Engineer: An arginine on a loop of our target, a site-specific integrase from Globicatella, meets three helices of the starting minibinder.

The target sequence is: MKDEVYQAPYYDAEQLEHFLRCVKAMNNPQEYIMFRVIAYTGIRQGEMCGLRWSDFDELNGTLSIRRTVARGKDYKKIIQTPKTIAGERVIPLDKQTIKDLKEWRKIQREMMLLHGYNTNSPEQFIITNEFNDFQYAAHPYAVLKKVRKTYKIDPITVHGLRHTHVCLLLEAGVSVKEVQDRMGHESTDMVLEVYSHINKKKKKEIGNIFAEHVSQNH

The starting binder is: MSESAADKLGLGKYTFEQTAQEVIEQEDVDESGEVTLLELKHFMVDMAPEIKDDVNEFFKEKGLSEMLYKKKTKEELASLLEEFKKEQ

Folding the sequences together gives this model.
Amino acid sequence: MKDEVYQAPYYDAEQLEHFLRCVKAMNNPQEYIMFRVIAYTGIRQGEMCGLRWSDFDELNGTLSIRRTVARGKDYKKIIQTPKTIAGERVIPLDKQTIKDLKEWRKIQREMMLLHGYNTNSPEQFIITNEFNDFQYAAHPYAVLKKVRKTYKIDPITVHGLRHTHVCLLLEAGVSVKEVQDRMGHESTDMVLEVYSHINKKKKKEIGNIFAEHVSQNH
Amino acid sequence: MSESAADKLGLGKYTFEQTAQEVIEQEDVDESGEVTLLELKHFMVDMAPEIKDDVNEFFKEKGLSEMLYKKKTKEELASLLEEFKKEQ
């Protein structure tokens, strides 16, 4: 029996939009913004859980990735991203994600004030538990499981959303180098692996692509 | 020497079987009861990013890097996690 190369599930654009509509239909604005940001930036779940409002540059429309939440022996640990070559990265955001973050900030302020918490500090976590502390690194998985139980969505993991981000960018013609810079240099092998898979069909067509290009530009 | 790679993954607090069950719950999207070695590796690095190099070395030394597509049961995952801890 032949061994098959396993391809982790990922979404096309229609599946991703359906997923985000389902998350929004859960009527939990924190869960929505969490998956909106993951899907539209490709960051890791721990990086999402570690975001603070000081990481969001509203004027320039960027998110800076400076830390991650990890398991550790106490299951709740923050690891600052090293300030080395690939340690910190800055991710430009689309207009809708910027708008959604601004709306979530207003909602978070109102909701947390009702529970006795002041969330005005730049160091305020974007994603919190009910005690205004950062979430466990596994929190996005727990929410994804809830969405999957509530709605009929195609199977996906949180890694699959990160894979989806890479796949859709490469399909849109963003260069491998630009995708690698966005995902962080520690993800170079993953980006190259996805690139190779996507280009399998194009490898078979390269001869025709060259011939067509030459005849069109003579 | 302070905190081992196994401690950073939480293997001192939870049993190997409990952690393997968490891997299944988070990564088994088709509900087959099994996940690939790649999915185990993703779990380990995501939950404990500090140990990425230790995880990569473990996978290389055990020949797992060539078998990333192979599916593993909960019991097999627990055994791999136990082996990972022993190398600390």

What surrounds that arginine?

Analyst: Target Arg71 forms a salt bridge with binder Glu22, hydrogen-bonds to the backbone of binder Leu9 and lies against binder Met47. Elsewhere, binder Asp46 engages target Arg44 and His159. All structures and outcomes we discuss are computed, not measured.

Engineer: Each mutant builds on the current lead and is compared with it. What does Val29Ala/Lys52Tyr do to the starting binder?

Analyst: It ranks better and becomes the current lead. In a binder loop, Ala29 keeps valine's contacts with target Pro155 and Ile156, loses Thr157 and gains a backbone hydrogen bond to Arg148. Tyr52, in helix 4, still rests on target Glu186 but loses lysine's hydrogen bond. Binder Glu31 and Lys41 gain salt bridges to target Arg148 and Asp189, respectively. Neither substitution can be credited alone.

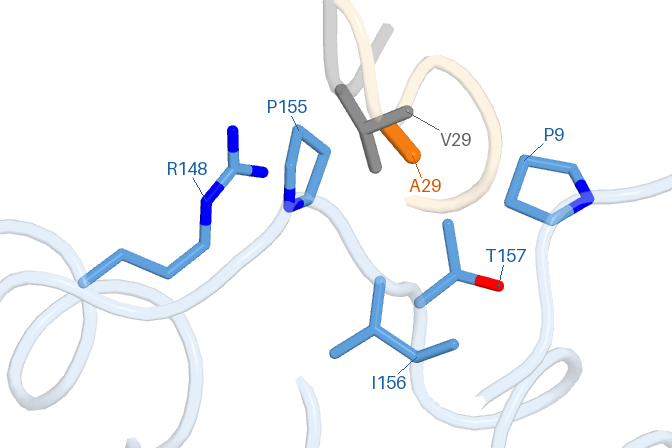
Val29Ala, with the old side chain gray, the new one orange and target residues, including Arg148, Pro155 and Ile156, blue. The close-ups each come from a single predicted structure, whose polar contacts are dashed; the text follows the consensus of the predictions, so the two can differ.

Engineer: How about Glu31Asp/Glu39Gln?

Analyst: The ranking is essentially unchanged, so the lead stays. The shorter Asp31 loses the loop's salt bridge to target Arg148, while position 39 in helix 3 remains peripheral. A new hydrogen bond from binder Glu22 to target Tyr75 may compensate.

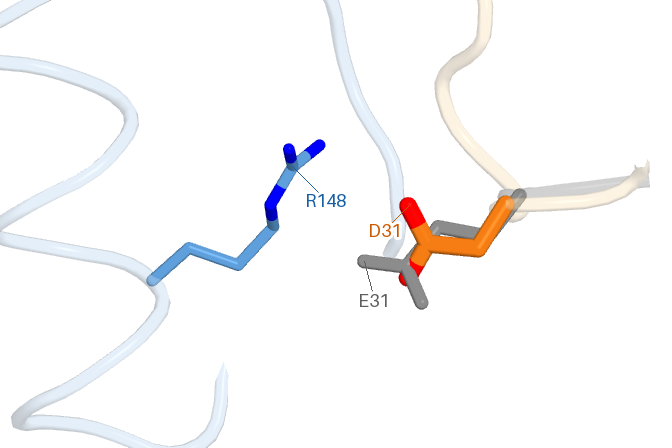
Glu31Asp beside target Arg148.

Engineer: And Asp28Glu?

Analyst: It ranks far worse, and no reliable bound arrangement emerges. Binder Asp28 only grazes target Arg148, so contacts don't explain this. Perhaps aspartate supports its own loop's shape.

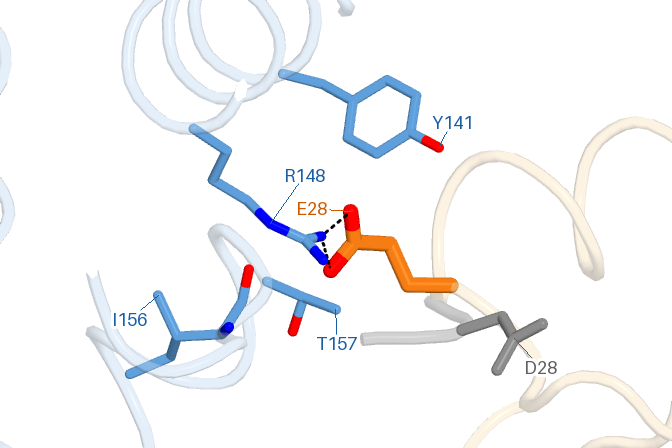
Asp28Glu with target Tyr141, Arg148, Ile156 and Thr157.

Engineer: What happens with Leu9Gln?

Analyst: It is predicted to destabilize the complex greatly. Gln9 makes a backbone hydrogen bond to target Arg71, which leucine only brushes in this lead, but binder Glu3 and Met47 lose their contacts with target Lys77 and Gln45. A polar side chain may seat helix 1 less well.

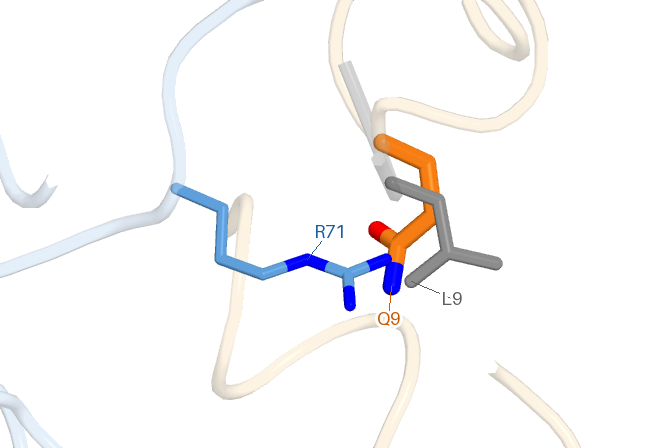
Leu9Gln beside target Arg71.

Engineer: What does Glu25Ile do?

Analyst: This mutant ranks lower. Isoleucine keeps the backbone hydrogen bond from helix 2 to target Tyr141 and adds packing there, but binder Lys41 loses its salt bridge to target Asp189. That loss may outweigh the added nonpolar contact.

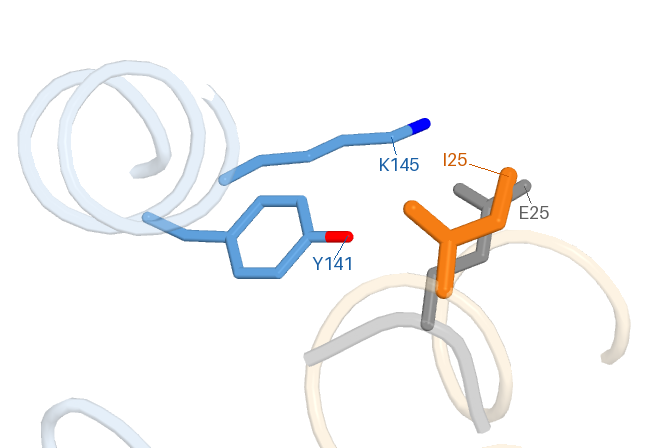
Glu25Ile with target Tyr141 and Lys145.

Engineer: How does Lys13Arg/Met47Tyr fare?

Analyst: The modelled interface improves, and both substitutions carry forward. Loop residue 13 still leans on target Tyr75. In helix 3, Tyr47 keeps methionine's packing against target Arg71 and Ala137, loses the backbone hydrogen bond to Arg71 and hydrogen-bonds to Gln45. A ring with a polar tip plausibly suits this mixed surface, though its contribution isn't isolated.

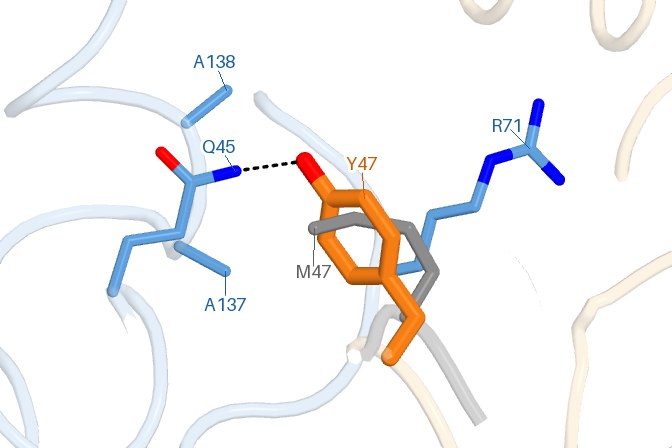
Met47Tyr among target Gln45, Arg71, Ala137 and Ala138.

Engineer: What about Lys41Glu/Asp46Asn?

Analyst: It ranks far lower, with no dependable placement of the binder. In the lead, these helix 3 residues form salt bridges with target Asp189 and Arg44, respectively. Reversing one charge and removing the other probably spoils both pairings.

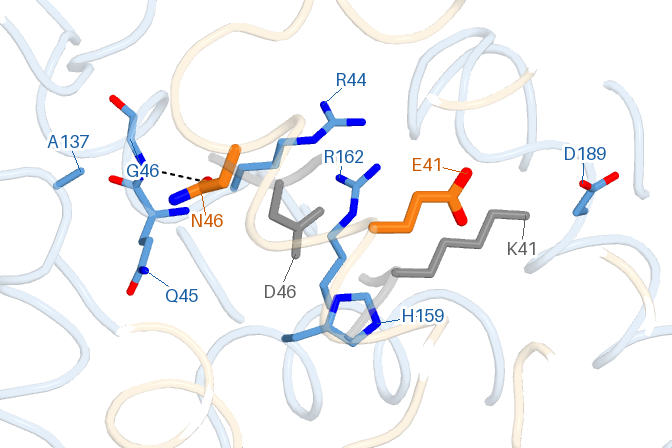
Lys41Glu/Asp46Asn with target Arg44, His159, Arg162 and Asp189.

Engineer: And Tyr14Asp/Tyr69Lys?

Analyst: The pair is predicted to diminish binding. Binder Tyr14 lies against target Arg71 and Gly72, and binder Tyr69 against target Glu4 and Val5. Their charged replacements keep little or no steady contact, suggesting that aromatic packing helps in at least one of these loops.

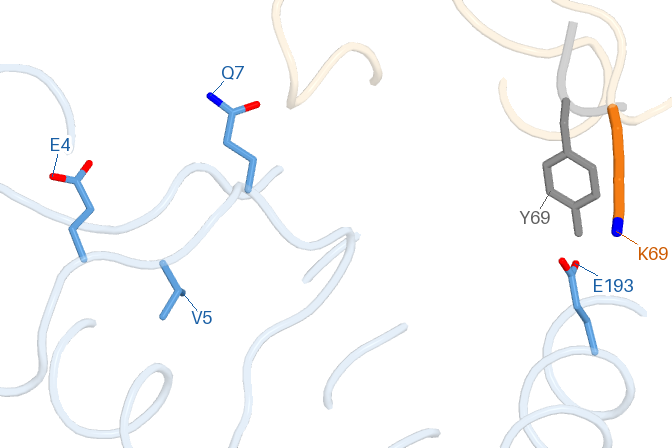
Tyr69Lys with target Glu4, Val5, Gln7 and Glu193.

Engineer: Where does Glu22Tyr/Glu31Gln land?

Analyst: It ranks much worse, and its bound position is uncertain. The lead's glutamates, in helix 2 and the following loop, pair with target Arg71 and Arg148. Removing both charges is a likely cause, but their shares can't be separated.

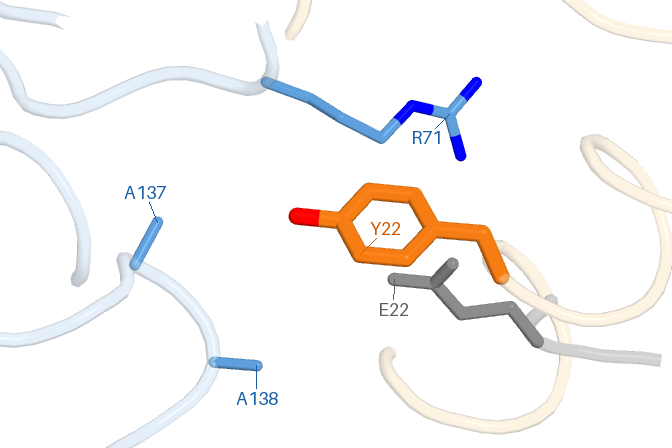
Glu22Tyr with target Arg71, Ala137 and Ala138.

Engineer: What does Asp46Ala do?

Analyst: The modelled interface deteriorates. Aspartate packs against target Arg44, pairs with its charge and hydrogen-bonds to target His159. Alanine has no carboxylate and scarcely reaches Arg44, which probably explains the decline.

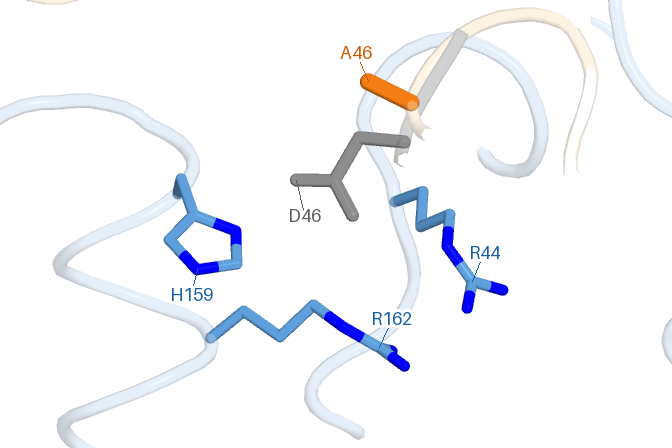
Asp46Ala with target Arg44, His159 and Arg162.

Engineer: And Gln18Glu?

Analyst: It is predicted to boost binding and joins the current lead. This helix 2 position only skims target Arg71 before and after, so direct contacts offer no explanation. Longer-range attraction to the arginine is one possibility.

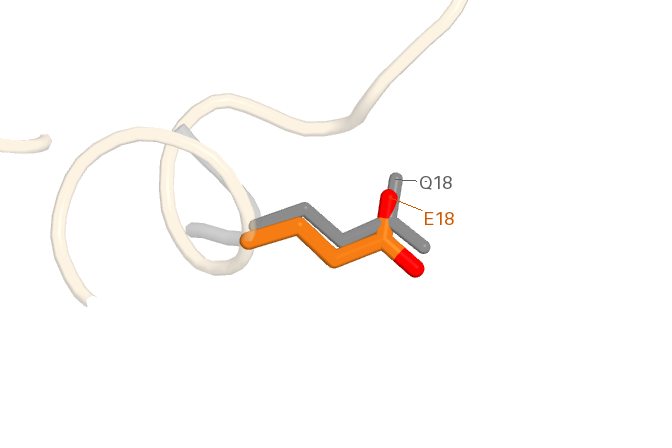
Gln18Glu, with no target residue close enough to be drawn.

Engineer: How does Asp46Trp compare?

Analyst: It ranks far below the lead. Tryptophan spreads across target Arg44, Gln45, Val158, His159 and Arg162, but forfeits aspartate's salt bridge and hydrogen bond. This basic patch appears to prefer a compact negative group to broad packing.

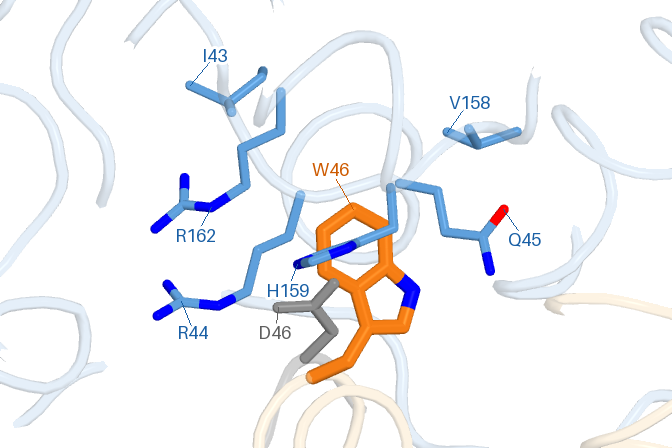
Asp46Trp among target Arg44, Gln45, Val158, His159 and Arg162.

Engineer: What about Leu9Ile/Asp46Ala?

Analyst: Predicted binding diminishes sharply. Ile9 preserves the backbone hydrogen bond to target Arg71, while Ala46 again gives up the polar contacts with target Arg44 and His159. Asp46Ala alone costs less in the previous lead, hinting that isoleucine's branching near the backbone suits helix 1 poorly.

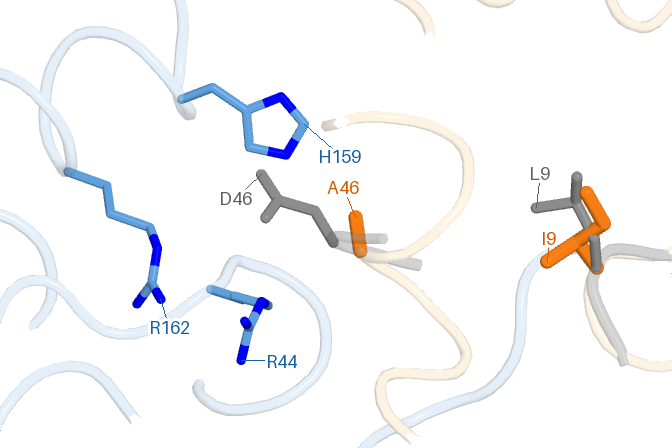
Leu9Ile/Asp46Ala with target Arg44, His159 and Arg162.

Engineer: What comes of Lys41Arg?

Analyst: It ranks worse. Both side chains form the salt bridge from helix 3 to target Asp189, so the contacts leave the preference for lysine unexplained.

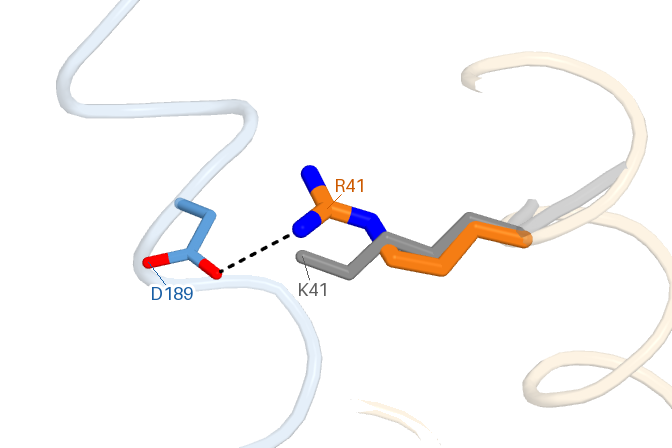
Lys41Arg beside target Asp189.

Engineer: And Gly10Ala?

Analyst: The modelled interface deteriorates severely. Both residues only brush the target around Arg71, which doesn't account for the drop. Glycine permits backbone angles that are unfavorable for alanine, and the loop after helix 1 may need them.

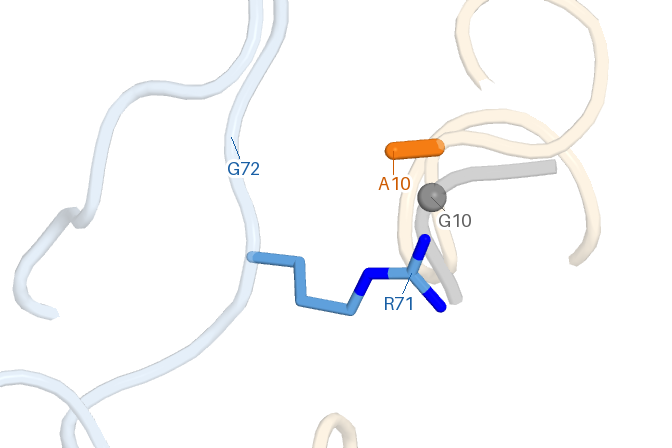
Gly10Ala with target Arg71 and Gly72.

Engineer: How does Glu25Ile/Glu50Tyr do?

Analyst: It is predicted to destabilize the complex substantially. Ile25 again adds packing on target Tyr141, and loop residue 50 goes from marginal contact to lying on target Gln80, Thr81 and Pro82. However, binder Leu9 and Phe43 lose contacts with target Arg71, and binder Tyr14 leaves target Gly72. The new packing may come at that target loop's expense.

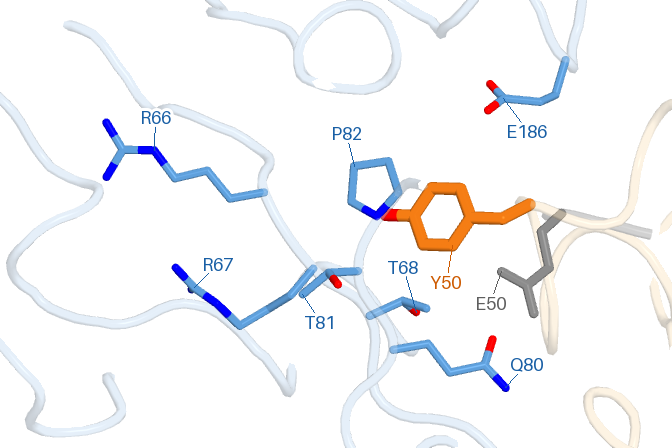
Glu50Tyr with target Thr68, Gln80, Thr81 and Pro82.

Engineer: What happens with Glu25Lys/Gln26Glu?

Analyst: The mutant ranks lower. In helix 2, Glu26 retains glutamine's contacts with target Gln45 and Tyr141, while Lys25 loses the backbone hydrogen bond to that tyrosine. The loss may matter, though either substitution could cause it.

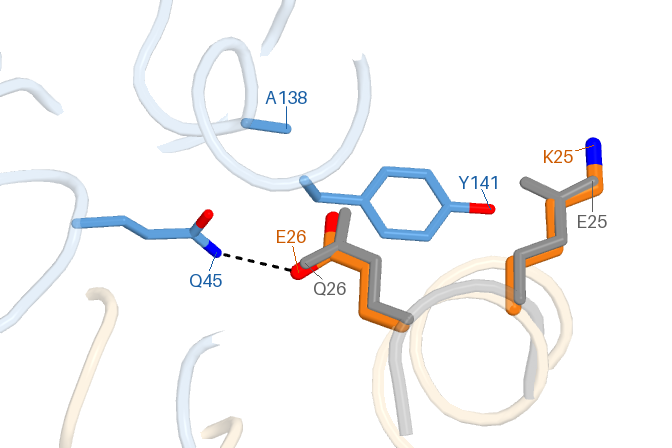
Glu25Lys/Gln26Glu with target Gln45, Ala138 and Tyr141.

Engineer: And Arg13Tyr/Glu27Gln?

Analyst: Binding is expected to diminish. Tyr13 settles against target Gly72 and Lys73, giving up arginine's hydrogen bond to the target's Arg71 backbone and its packing on Tyr75. Binder Tyr14 gains hydrogen bonds to that loop, apparently without compensating. Position 27, in helix 2, makes little contact either way, but its lost charge could also count.

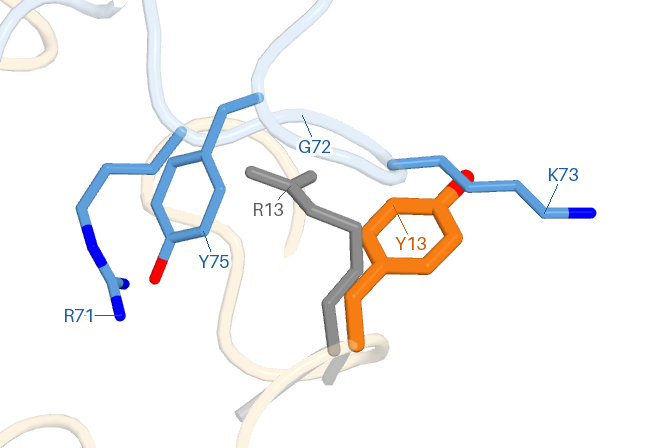
Arg13Tyr with target Arg71, Gly72, Lys73 and Tyr75.

Engineer: Which design is best overall?

Analyst: The one carrying Lys13Arg/Gln18Glu/Val29Ala/Met47Tyr/Lys52Tyr. It ranks far better than the start, and its interface is predicted with confidence.

Its sequence is: MSESAADKLGLGRYTFEETAQEVIEQEDADESGEVTLLELKHFMVDYAPEIYDDVNEFFKEKGLSEMLYKKKTKEELASLLEEFKKEQ

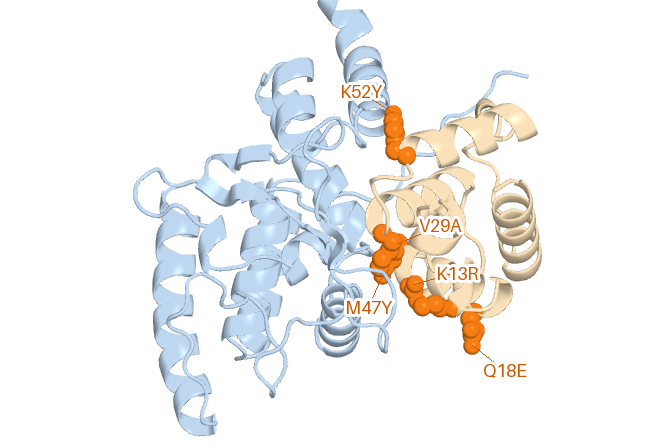
The final complex, with the target pale blue, the binder pale orange and side chains that differ from the start as orange spheres.

Engineer: So what does this target want from a binder?

Analyst: The predictions favor acidic side chains facing the target's arginines. The clearest case is binder Asp46 at target Arg44 and His159, where alanine and tryptophan both rank lower. Binder Glu22 and Glu31 pair with target Arg71 and Arg148, although one mutant loses the latter bridge at no evident cost. Glutamate is also preferred to glutamine at binder position 18, and lysine to arginine at 41, opposite target Asp189.

Around target Arg71, the favored binder offers aromatic packing from Tyr14, Phe43 and Tyr47 and hydrogen bonds from Arg13 and Thr19. It also has a small Ala29 by target Arg148, a polar Gln26 at target Gln45 and Tyr141, and Tyr52 at target Glu186 and Asp189, though none of these is tested alone.

The predictions also favor keeping binder Leu9, Gly10 and Asp28, which may maintain the binder's shape, and they argue against adding bulk, as at positions 25, 46 and 50, where it comes with a loss of salt bridges or hydrogen bonds.